A cysteine sits on an exposed strand of CA_C3711, an uncharacterized protein from Clostridium acetobutylicum, and offers its backbone to a strand of a 94-residue minibinder. A neighboring target helix supplies much of the rest of the site. All structures and binding effects described here are predicted by computation, not measured in a laboratory.

Target sequence: MSERIDISIELNGQQLDFCIPTEITMGRFTELMHQVLKGGVMPQNWTLKLKDKNIKVDDTDLIKELPIGSGDVFCILPTQERQENLNENI

Starting binder sequence: PPPRRRVNIYVALNGVGLGLEGDPEPEPADEPPDEAESDPAVSAAHFAAASAMIAALLSLGVPFRVVIYDEPLSAARRRAIARAMARVLEELLQ

Predicted complex (target, then binder):
């Protein structure tokens, strides 16, 4: 029995609602979003950033261990510099 | 009571379907997943179908919610989410 939360992804001024399990990592969550949002409206490369919360998140962090809960919103961030850039942009 | 119920898009590693918010969700039956060793290409096809459903509902202006199961579902649960699709189509066409 896994716990679930309802979060939103902000895309083009709209919010898309998702119900996700919390026993997955942020990396897995991002993977699942890439699979389900694969389409013509998405940037070629992108990642997720938690809106209005300044939390450092690593791909190996479990969502259940982060201060993330139902009602939180993520933004889509195009990533053009991630391949060889040592600095991360917020 | 809301004037129009949201559509739920259900997607799992071995199934995809639609439902209406407020209808009972298919419960996990504590049964072994049917085809737990499903081909990853089959999983990708289900997520691609969910992506197409998202695009279609956005185009129609229909409110929806995506329910993601990062696991395979039993055959009974897969049939339940597929069966509910007829109810969703009826709601959309009224």
């Amino acid at each position: 029995m896994s716990e679930r939360i309802d979060i939103s992804i902000e895309l083009n001024g709209q919010q898309l609602d998702f119900c996700i399990p919390t026993e997955i990592t942020m990396g897995r969550f991002t993977e699942l979003m890439h699979q389900v949002l694969k389409g013509g409206v998405m940037p070629q490369n992108w990642t997720l950033k938690l809106k209005d919360k300044n939390i450092k998140v690593d791909d190996t962090d479990l969502i259940k261990e982060l201060p993330i809960g139902s009602g939180d919103v993520f933004c889509i961030l195009p990533t053009q510099e991630r391949q060889e850039n040592l600095n991360e942009n917020i | 009571p809301p004037p129009r119920r949201r559509v739920n898009i259900y997607v799992a590693l071995n199934g995809v379907g639609l439902g209406l918010e407020g209808d009972p969700e298919p419960e996990p039956a504590d049964e072994p997943p049917d085809e737990a060793e499903s081909d990853p290409a089959v999983s990708a096809a289900h997520f691609a179908a969910a992506s197409a459903m998202i695009a279609a509902l956005l185009s129609l202006g229909v409110p929806f919610r995506v329910v993601i199961y990062d696991e395979p579902l039993s055959a009974a649960r897969r049939r339940a989410i597929a069966r509910a699709m007829a109810r969703v189509l009826e709601e959309l066409l009224q």

Every substitution is in the binder, and each trial is built on and compared with the best design so far.

## Trial 1

Binder Phe47 rests on target Leu32, Gln35 and Val36, binder Ser51 hydrogen-bonds to the target backbone at Val36 and Lys38, and binder Val67 touches target Cys19. True or false: F47V, S51W and V67I together change predicted binding very little.

Prediction: False; binding deteriorates, and the starting design stays. Val47 no longer reaches target Leu32, while Trp51 extends to target Leu16 and Leu37. Lost packing or the bulky tryptophan may be responsible.

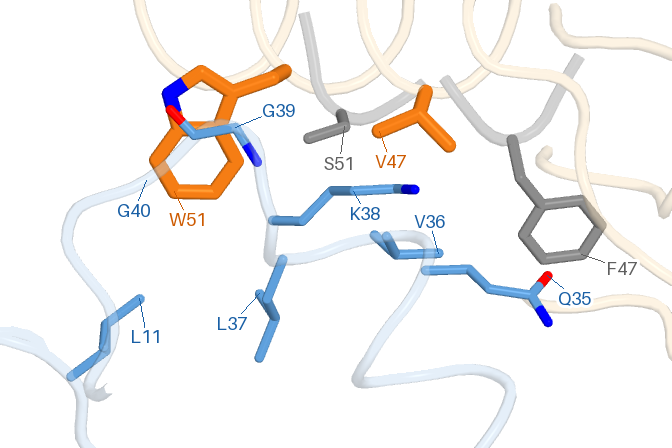
S51W and F47V near target Gln35, Val36 and Leu37, with old side chains gray, new ones orange and target residues blue. These views use one predicted model apiece and draw its polar contacts as dashes; the text follows the consensus of the predictions, so the two can differ.

## Trial 2

Binder Asp70 forms a salt bridge with target Arg28, and binder Phe47 lies along the target helix. Does the F47L, D70I variant gain or lose predicted affinity?

Prediction: It loses a little and is set aside. Leu47 touches only target Gln35, and Ile70 meets target Pro21 and Ile24. Hydrophobic contact probably fails to repay the lost salt bridge.

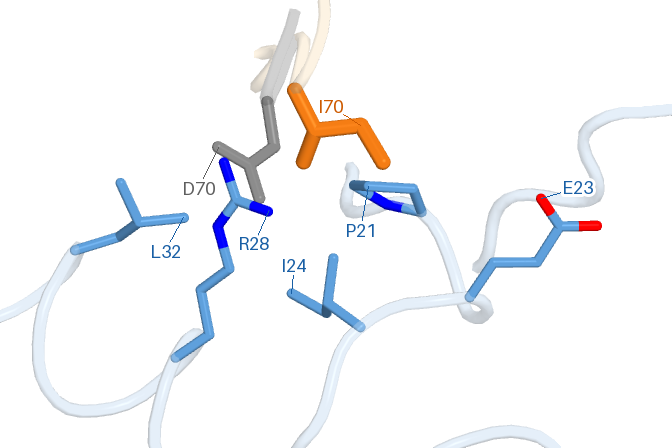
D70I near target Pro21, Ile24 and Arg28.

## Trial 3

Binder Phe47 and Ser51 both touch target Val36, while binder Arg77 has no lasting partner. Is modelled binding enhanced by F47L, S51R and R77S?

Prediction: Yes, enhanced, and all three are carried forward. Leu47 touches target Leu32 and Gln35. Arg51 hydrogen-bonds to the target's Gln35 backbone and lies against Val36 and Lys38, despite the lysine's like charge. Binder Ile68 trades target Phe18 for Ile20, Pro21 and Met33. This repacking may help, but no single substitution can be credited.

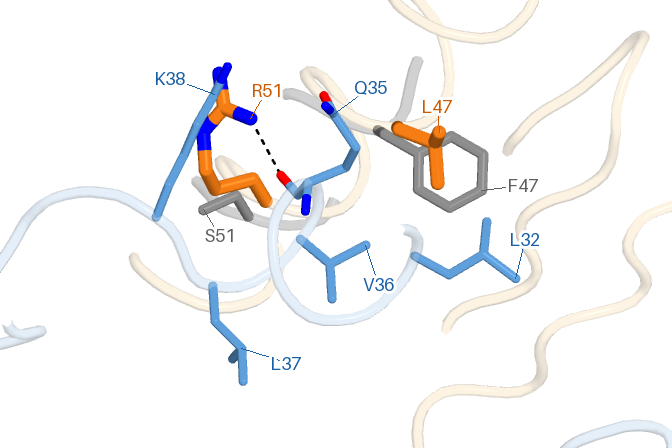
S51R and F47L near target Leu32, Gln35 and Lys38.

## Trial 4

Binder Leu58 and Phe64 only graze target Leu16, and binder Arg4 makes no stable contact. Do R4P, L58R and F64I strengthen computed binding?

Prediction: No, binding stays about the same, and none is kept. Arg58 reaches target Leu11 and Ile64 meets target Leu16, but these contacts seem to add little.

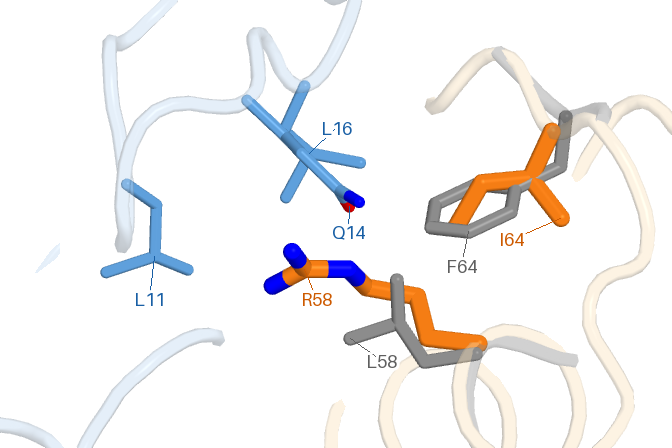
L58R and F64I near target Leu11, Gln14 and Leu16.

## Trial 5

Binder Ile68 nestles among target Ile20, Pro21 and Met33, while binder Phe64 brushes target Leu16. True or false: F64I with I68K changes predicted binding very little.

Prediction: False; binding deteriorates sharply, and the pair is dropped. Lys68 keeps the backbone pairing with target Cys19 but loses the bond to target Arg4 and approaches target Arg28. A positive charge in hydrophobic surroundings, near another positive charge, is the likely cause, since F64I is tolerated in trial 4.

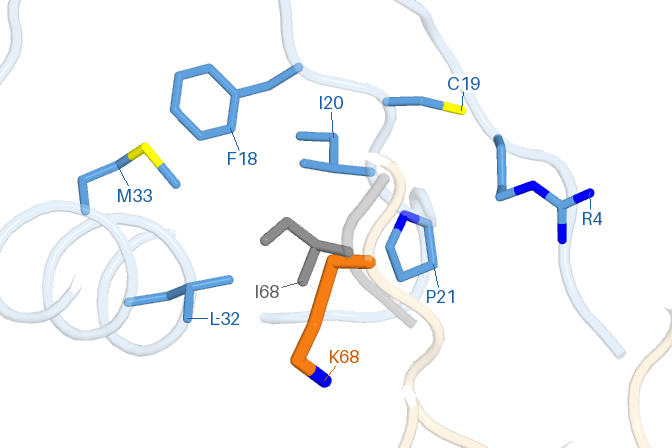
I68K near target Cys19, Ile20 and Met33.

## Trial 6

Binder Leu47 and Arg51 both contact target Gln35, and binder Tyr69 leans on target Arg4. Tell me whether the L47F, R51S, Y69I variant gains or loses modelled affinity.

Prediction: Neither; affinity is about unchanged, and the variant is not kept. Phe47 regains target Val36, Ser51 bonds to the target backbone, and Ile69 scarcely reaches target Arg4. Either pairing at 47 and 51 appears workable, which leaves the gain in trial 3 hard to assign.

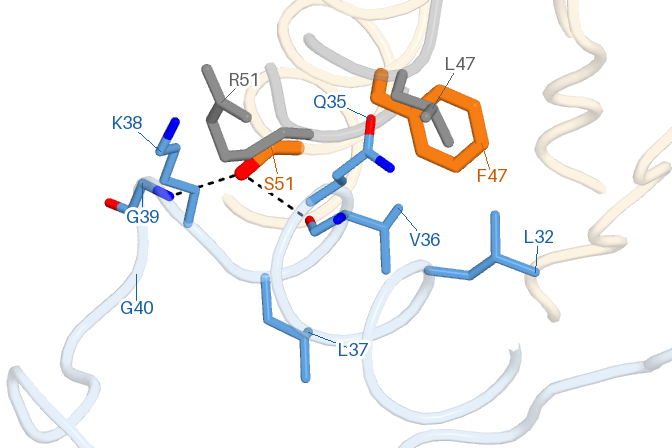
R51S and L47F near target Gln35, Val36 and Gly39.

## Trial 7

Binder Leu58 skims target Gln14 and Leu16, and binder Ile68 touches target Ile20, Pro21 and Met33. Is predicted binding enhanced by L58R with I68L?

Prediction: No, essentially unaltered, so neither is adopted here. Arg58 hydrogen-bonds to target Gln14. Leu68 keeps the backbone bonds and meets target Phe18 and Met33, plausibly an even exchange between similar hydrophobic side chains.

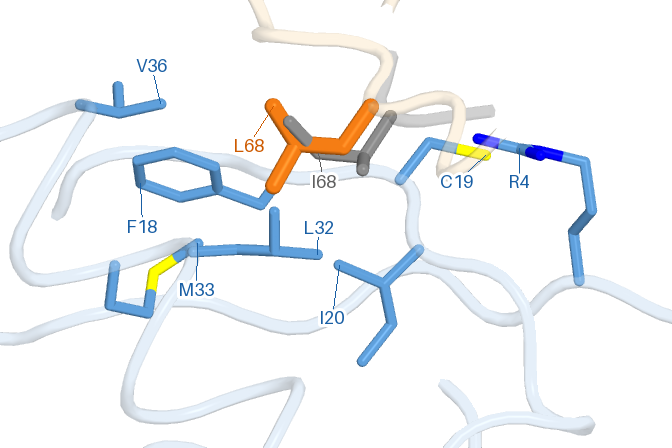
I68L near target Phe18, Ile20 and Met33.

## Trial 8

Binder Ala12, on the first strand, has no regular target contact, whereas binder Ile68 pairs with target Cys19. Does A12E with I68L strengthen computed binding?

Prediction: No, binding gets much weaker, and the variant is discarded. Leu68 keeps the pairing, and Glu12 finds no target partner. Trial 7 points suspicion at A12E. The contacts do not explain the loss, though the new charge might disturb the binder's fold.

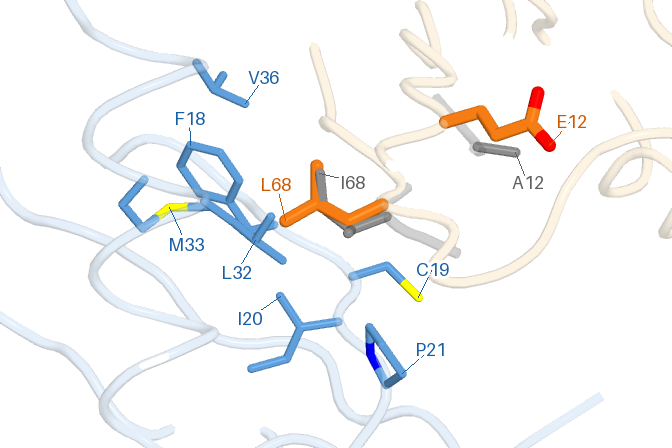
I68L and A12E, shown with target Ile20, Leu32 and Met33.

## Trial 9

Binder Ser43, in the first helix, has no firm hold on the target, while binder Ile68 sits against target Ile20, Pro21 and Met33. True or false: S43R with I68L changes modelled binding very little.

Prediction: False; binding improves, and both are carried forward. Arg43 hydrogen-bonds to target Gln35, despite lying near target Arg28, and Leu68 settles on target Phe18. The arginine's long reach is a plausible explanation, though it is not tested alone.

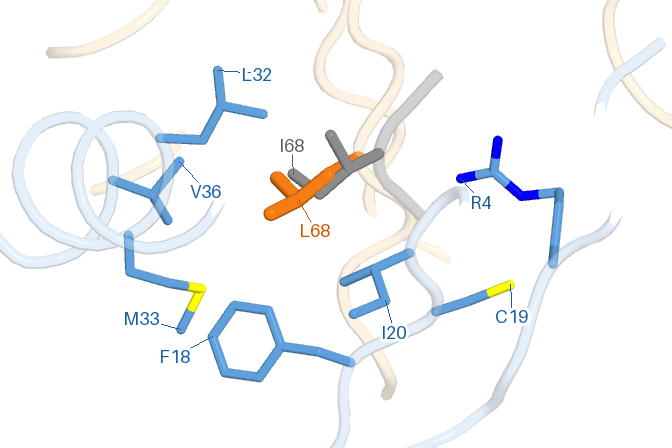
I68L near target Phe18 and Cys19.

## Trial 10

Binder Arg51 contacts target Gln35, Val36 and Lys38, while Glu71, in a binder loop, has no consistent partner. Does the R51S, E71R variant gain or lose predicted affinity?

Prediction: It loses affinity and is dropped. Ser51 still bonds to the target backbone and Arg71 grazes target Met1, but binder Arg43 loses its bond to target Gln35. Since trial 6 tolerates serine, the charge reversal at 71 may be the costlier change.

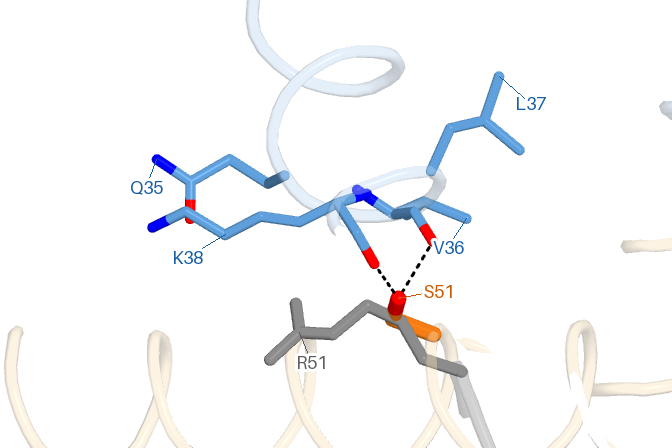
R51S near target Gln35, Val36 and Lys38.

## Trial 11

Binder Arg43 bonds to target Gln35, and binder Asp70 pairs with target Arg28. Is computed binding enhanced by R43T with D70T?

Prediction: No, diminished, so neither is kept. Thr43 loses touch with the target, and Thr70 makes only glancing contacts. Threonine is short and uncharged, and losing either the hydrogen bond or the salt bridge could account for the decline.

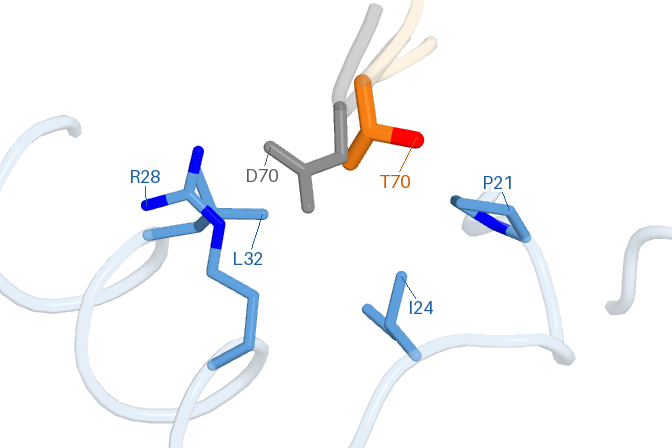
D70T near target Ile24, Arg28 and Leu32.

## Trial 12

In the binder's first helix, Ala56 has no stable target contact, and Leu58 just reaches target Gln14 and Leu16. Do A56L and L58R strengthen predicted binding?

Prediction: Yes, slightly, and both are carried forward. Arg58 hydrogen-bonds to target Gln14 and, along with binder Phe64, presses on target Leu16. Leu56 gains no contact. Earlier variants containing L58R are neutral, so the source of this small gain is uncertain.

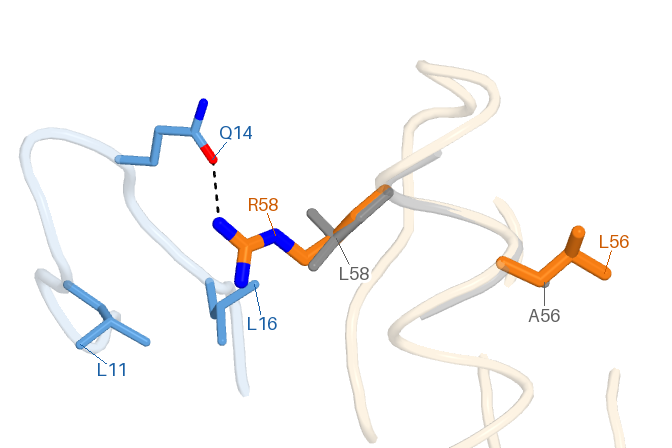
L58R and A56L, shown with target Gln14 and Leu16.

## Trial 13

Binder Leu13, in a loop, brushes target Arg28, and binder Phe64 rests on target Leu16. True or false: L13R with F64L changes modelled binding very little.

Prediction: False; binding deteriorates, and the pair is dropped. Leu64 still touches target Leu16, but Arg13 sits near target Arg28, and binder Arg6 loses its salt bridge to target Asp17. Repulsion at position 13 is a likely contributor.

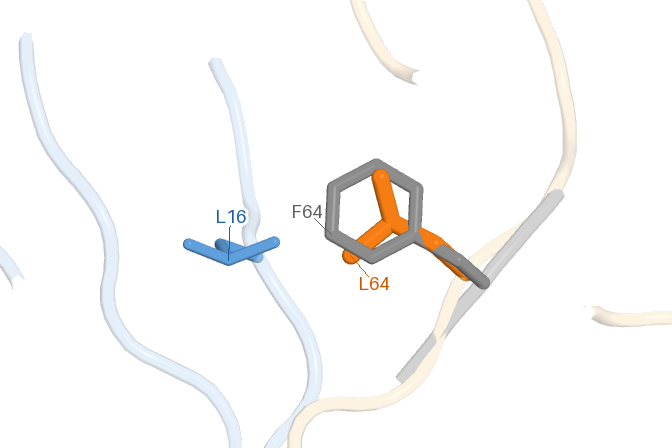
F64L beside target Leu16.

## Trial 14

Binder Leu68 lies against target Phe18, and binder Tyr69 against target Arg4. Tell me whether the L68F, Y69W variant gains or loses computed affinity.

Prediction: It loses affinity and is set aside. Phe68 adds contacts with target Leu32, Met33 and Val36, and Trp69 stays on target Arg4. However, binder Arg6 and Arg43 lose their polar links to the target, suggesting that the larger rings shift the fit elsewhere.

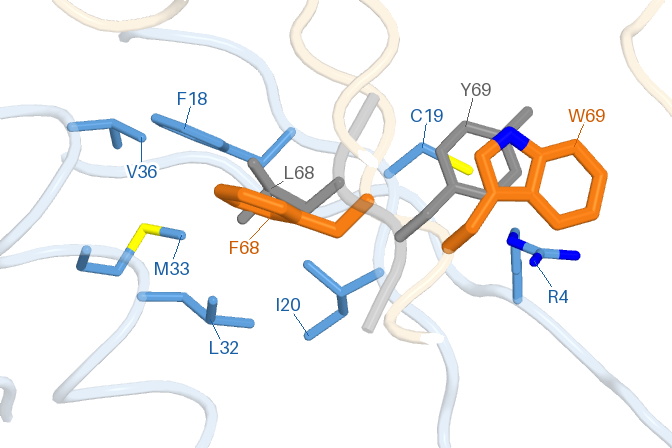
L68F and Y69W near target Arg4, Phe18 and Met33.

## Trial 15

Binder Arg58 bonds to target Gln14 and touches Leu16, while binder Val67 covers target Cys19. Is predicted binding enhanced by R58L with V67M?

Prediction: No, essentially unaltered, and the best design so far stands. Leu58 keeps target Leu16, and Met67 keeps target Cys19. The missing hydrogen bond appears to be worth little.

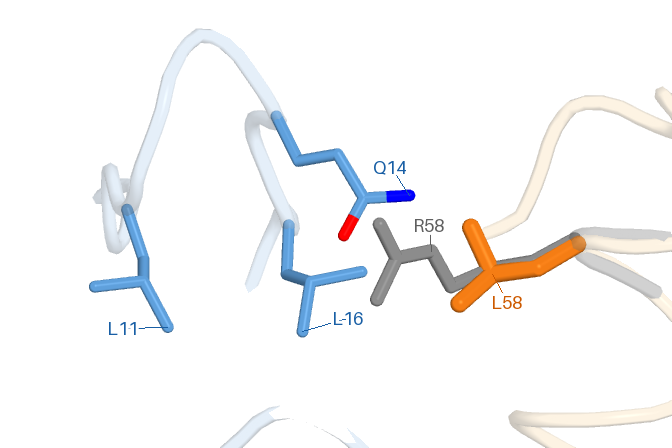
R58L near target Gln14 and Leu16.

## Trial 16

Binder Arg58 engages target Gln14 and Leu16, and binder Leu68 meets target Phe18. Do R58Y and L68Y strengthen modelled binding?

Prediction: No, binding gets slightly weaker, and neither is kept. Tyr58 touches the same partners without the hydrogen bond. Tyr68 leaves target Phe18 for Pro21 and Leu32, and binder Arg43 loses its bond to target Gln35. A ring at 68 may again be too bulky.

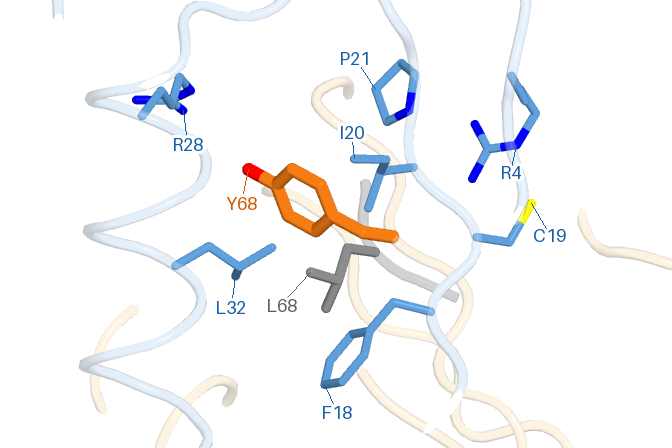
L68Y near target Phe18, Pro21 and Leu32.

## Trial 17

On the binder's pairing strand, Phe64 touches target Leu16 and Val67 touches target Cys19. True or false: F64I with V67D changes predicted binding very little.

Prediction: True, and the pair is not adopted. Ile64 and Asp67 keep the same partners. Side chains alternate sides along a strand, so position 67 probably points away from the hydrophobic patch and can bear a charge.

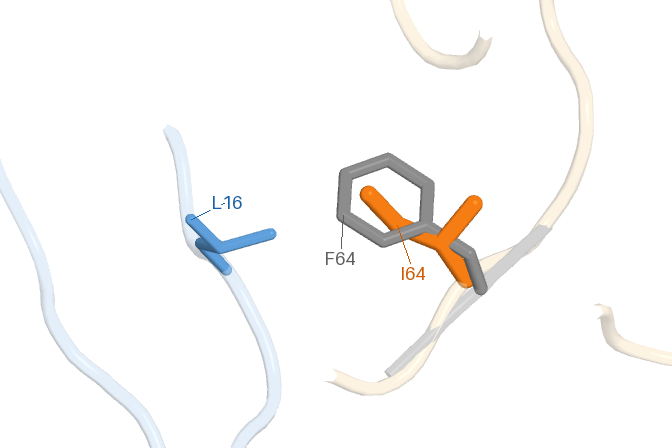
F64I beside target Leu16.

## Trial 18

Binder Arg51 spans target Gln35, Val36 and Lys38, and binder Tyr69 rests on target Arg4. Does the R51G, Y69V variant gain or lose computed affinity?

Prediction: Neither; affinity is about the same, and the variant is not kept. Gly51 hardly contacts target Val36, while Val69 touches target Met1 and bonds through its backbone to target Arg4. Either the arginine at 51 is dispensable or the new contacts compensate.

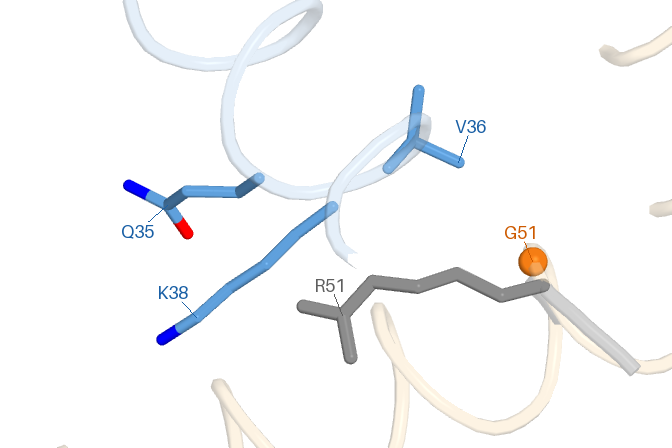
R51G near target Gln35, Val36 and Lys38.

## The best design and its lessons

The best design overall comes from trial 12 and carries S43R, F47L, S51R, A56L, L58R, I68L and R77S. It is predicted to bind far better than the start, and its interface is modelled with confidence.

Final binder sequence: PPPRRRVNIYVALNGVGLGLEGDPEPEPADEPPDEAESDPAVRAAHLAAARAMIALLRSLGVPFRVVLYDEPLSAASRRAIARAMARVLEELLQ

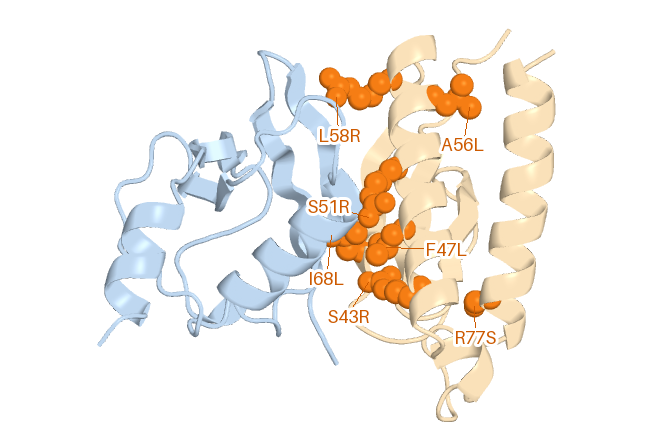
The final complex, with the target pale blue, the binder pale orange and side chains that differ from the start as orange spheres.

The predictions favor a binder strand whose backbone, at Val66 and Leu68, pairs with target Asp17 and Cys19. They favor leucine or isoleucine at binder position 68, by target Phe18 and Met33, and aspartate at 70, opposite target Arg28. Binder Arg6 and Arg65 add salt bridges to target Asp17 and Asp6, respectively.

On the binder helix, the favored design reaches target Gln35 with Arg43, Leu47 and Arg51. Binder positions 51, 58, 64, 67 and 69 each accept more than one side chain in some combinations, with 58 and 64 offering nonpolar surface to target Leu16.

The predictions disfavor variants with lysine or an aromatic ring at binder position 68, no acid at 70, arginine at 13 or 71, glutamate at 12, or Val47 with Trp51. Because every trial combines substitutions, each of these preferences remains an inference.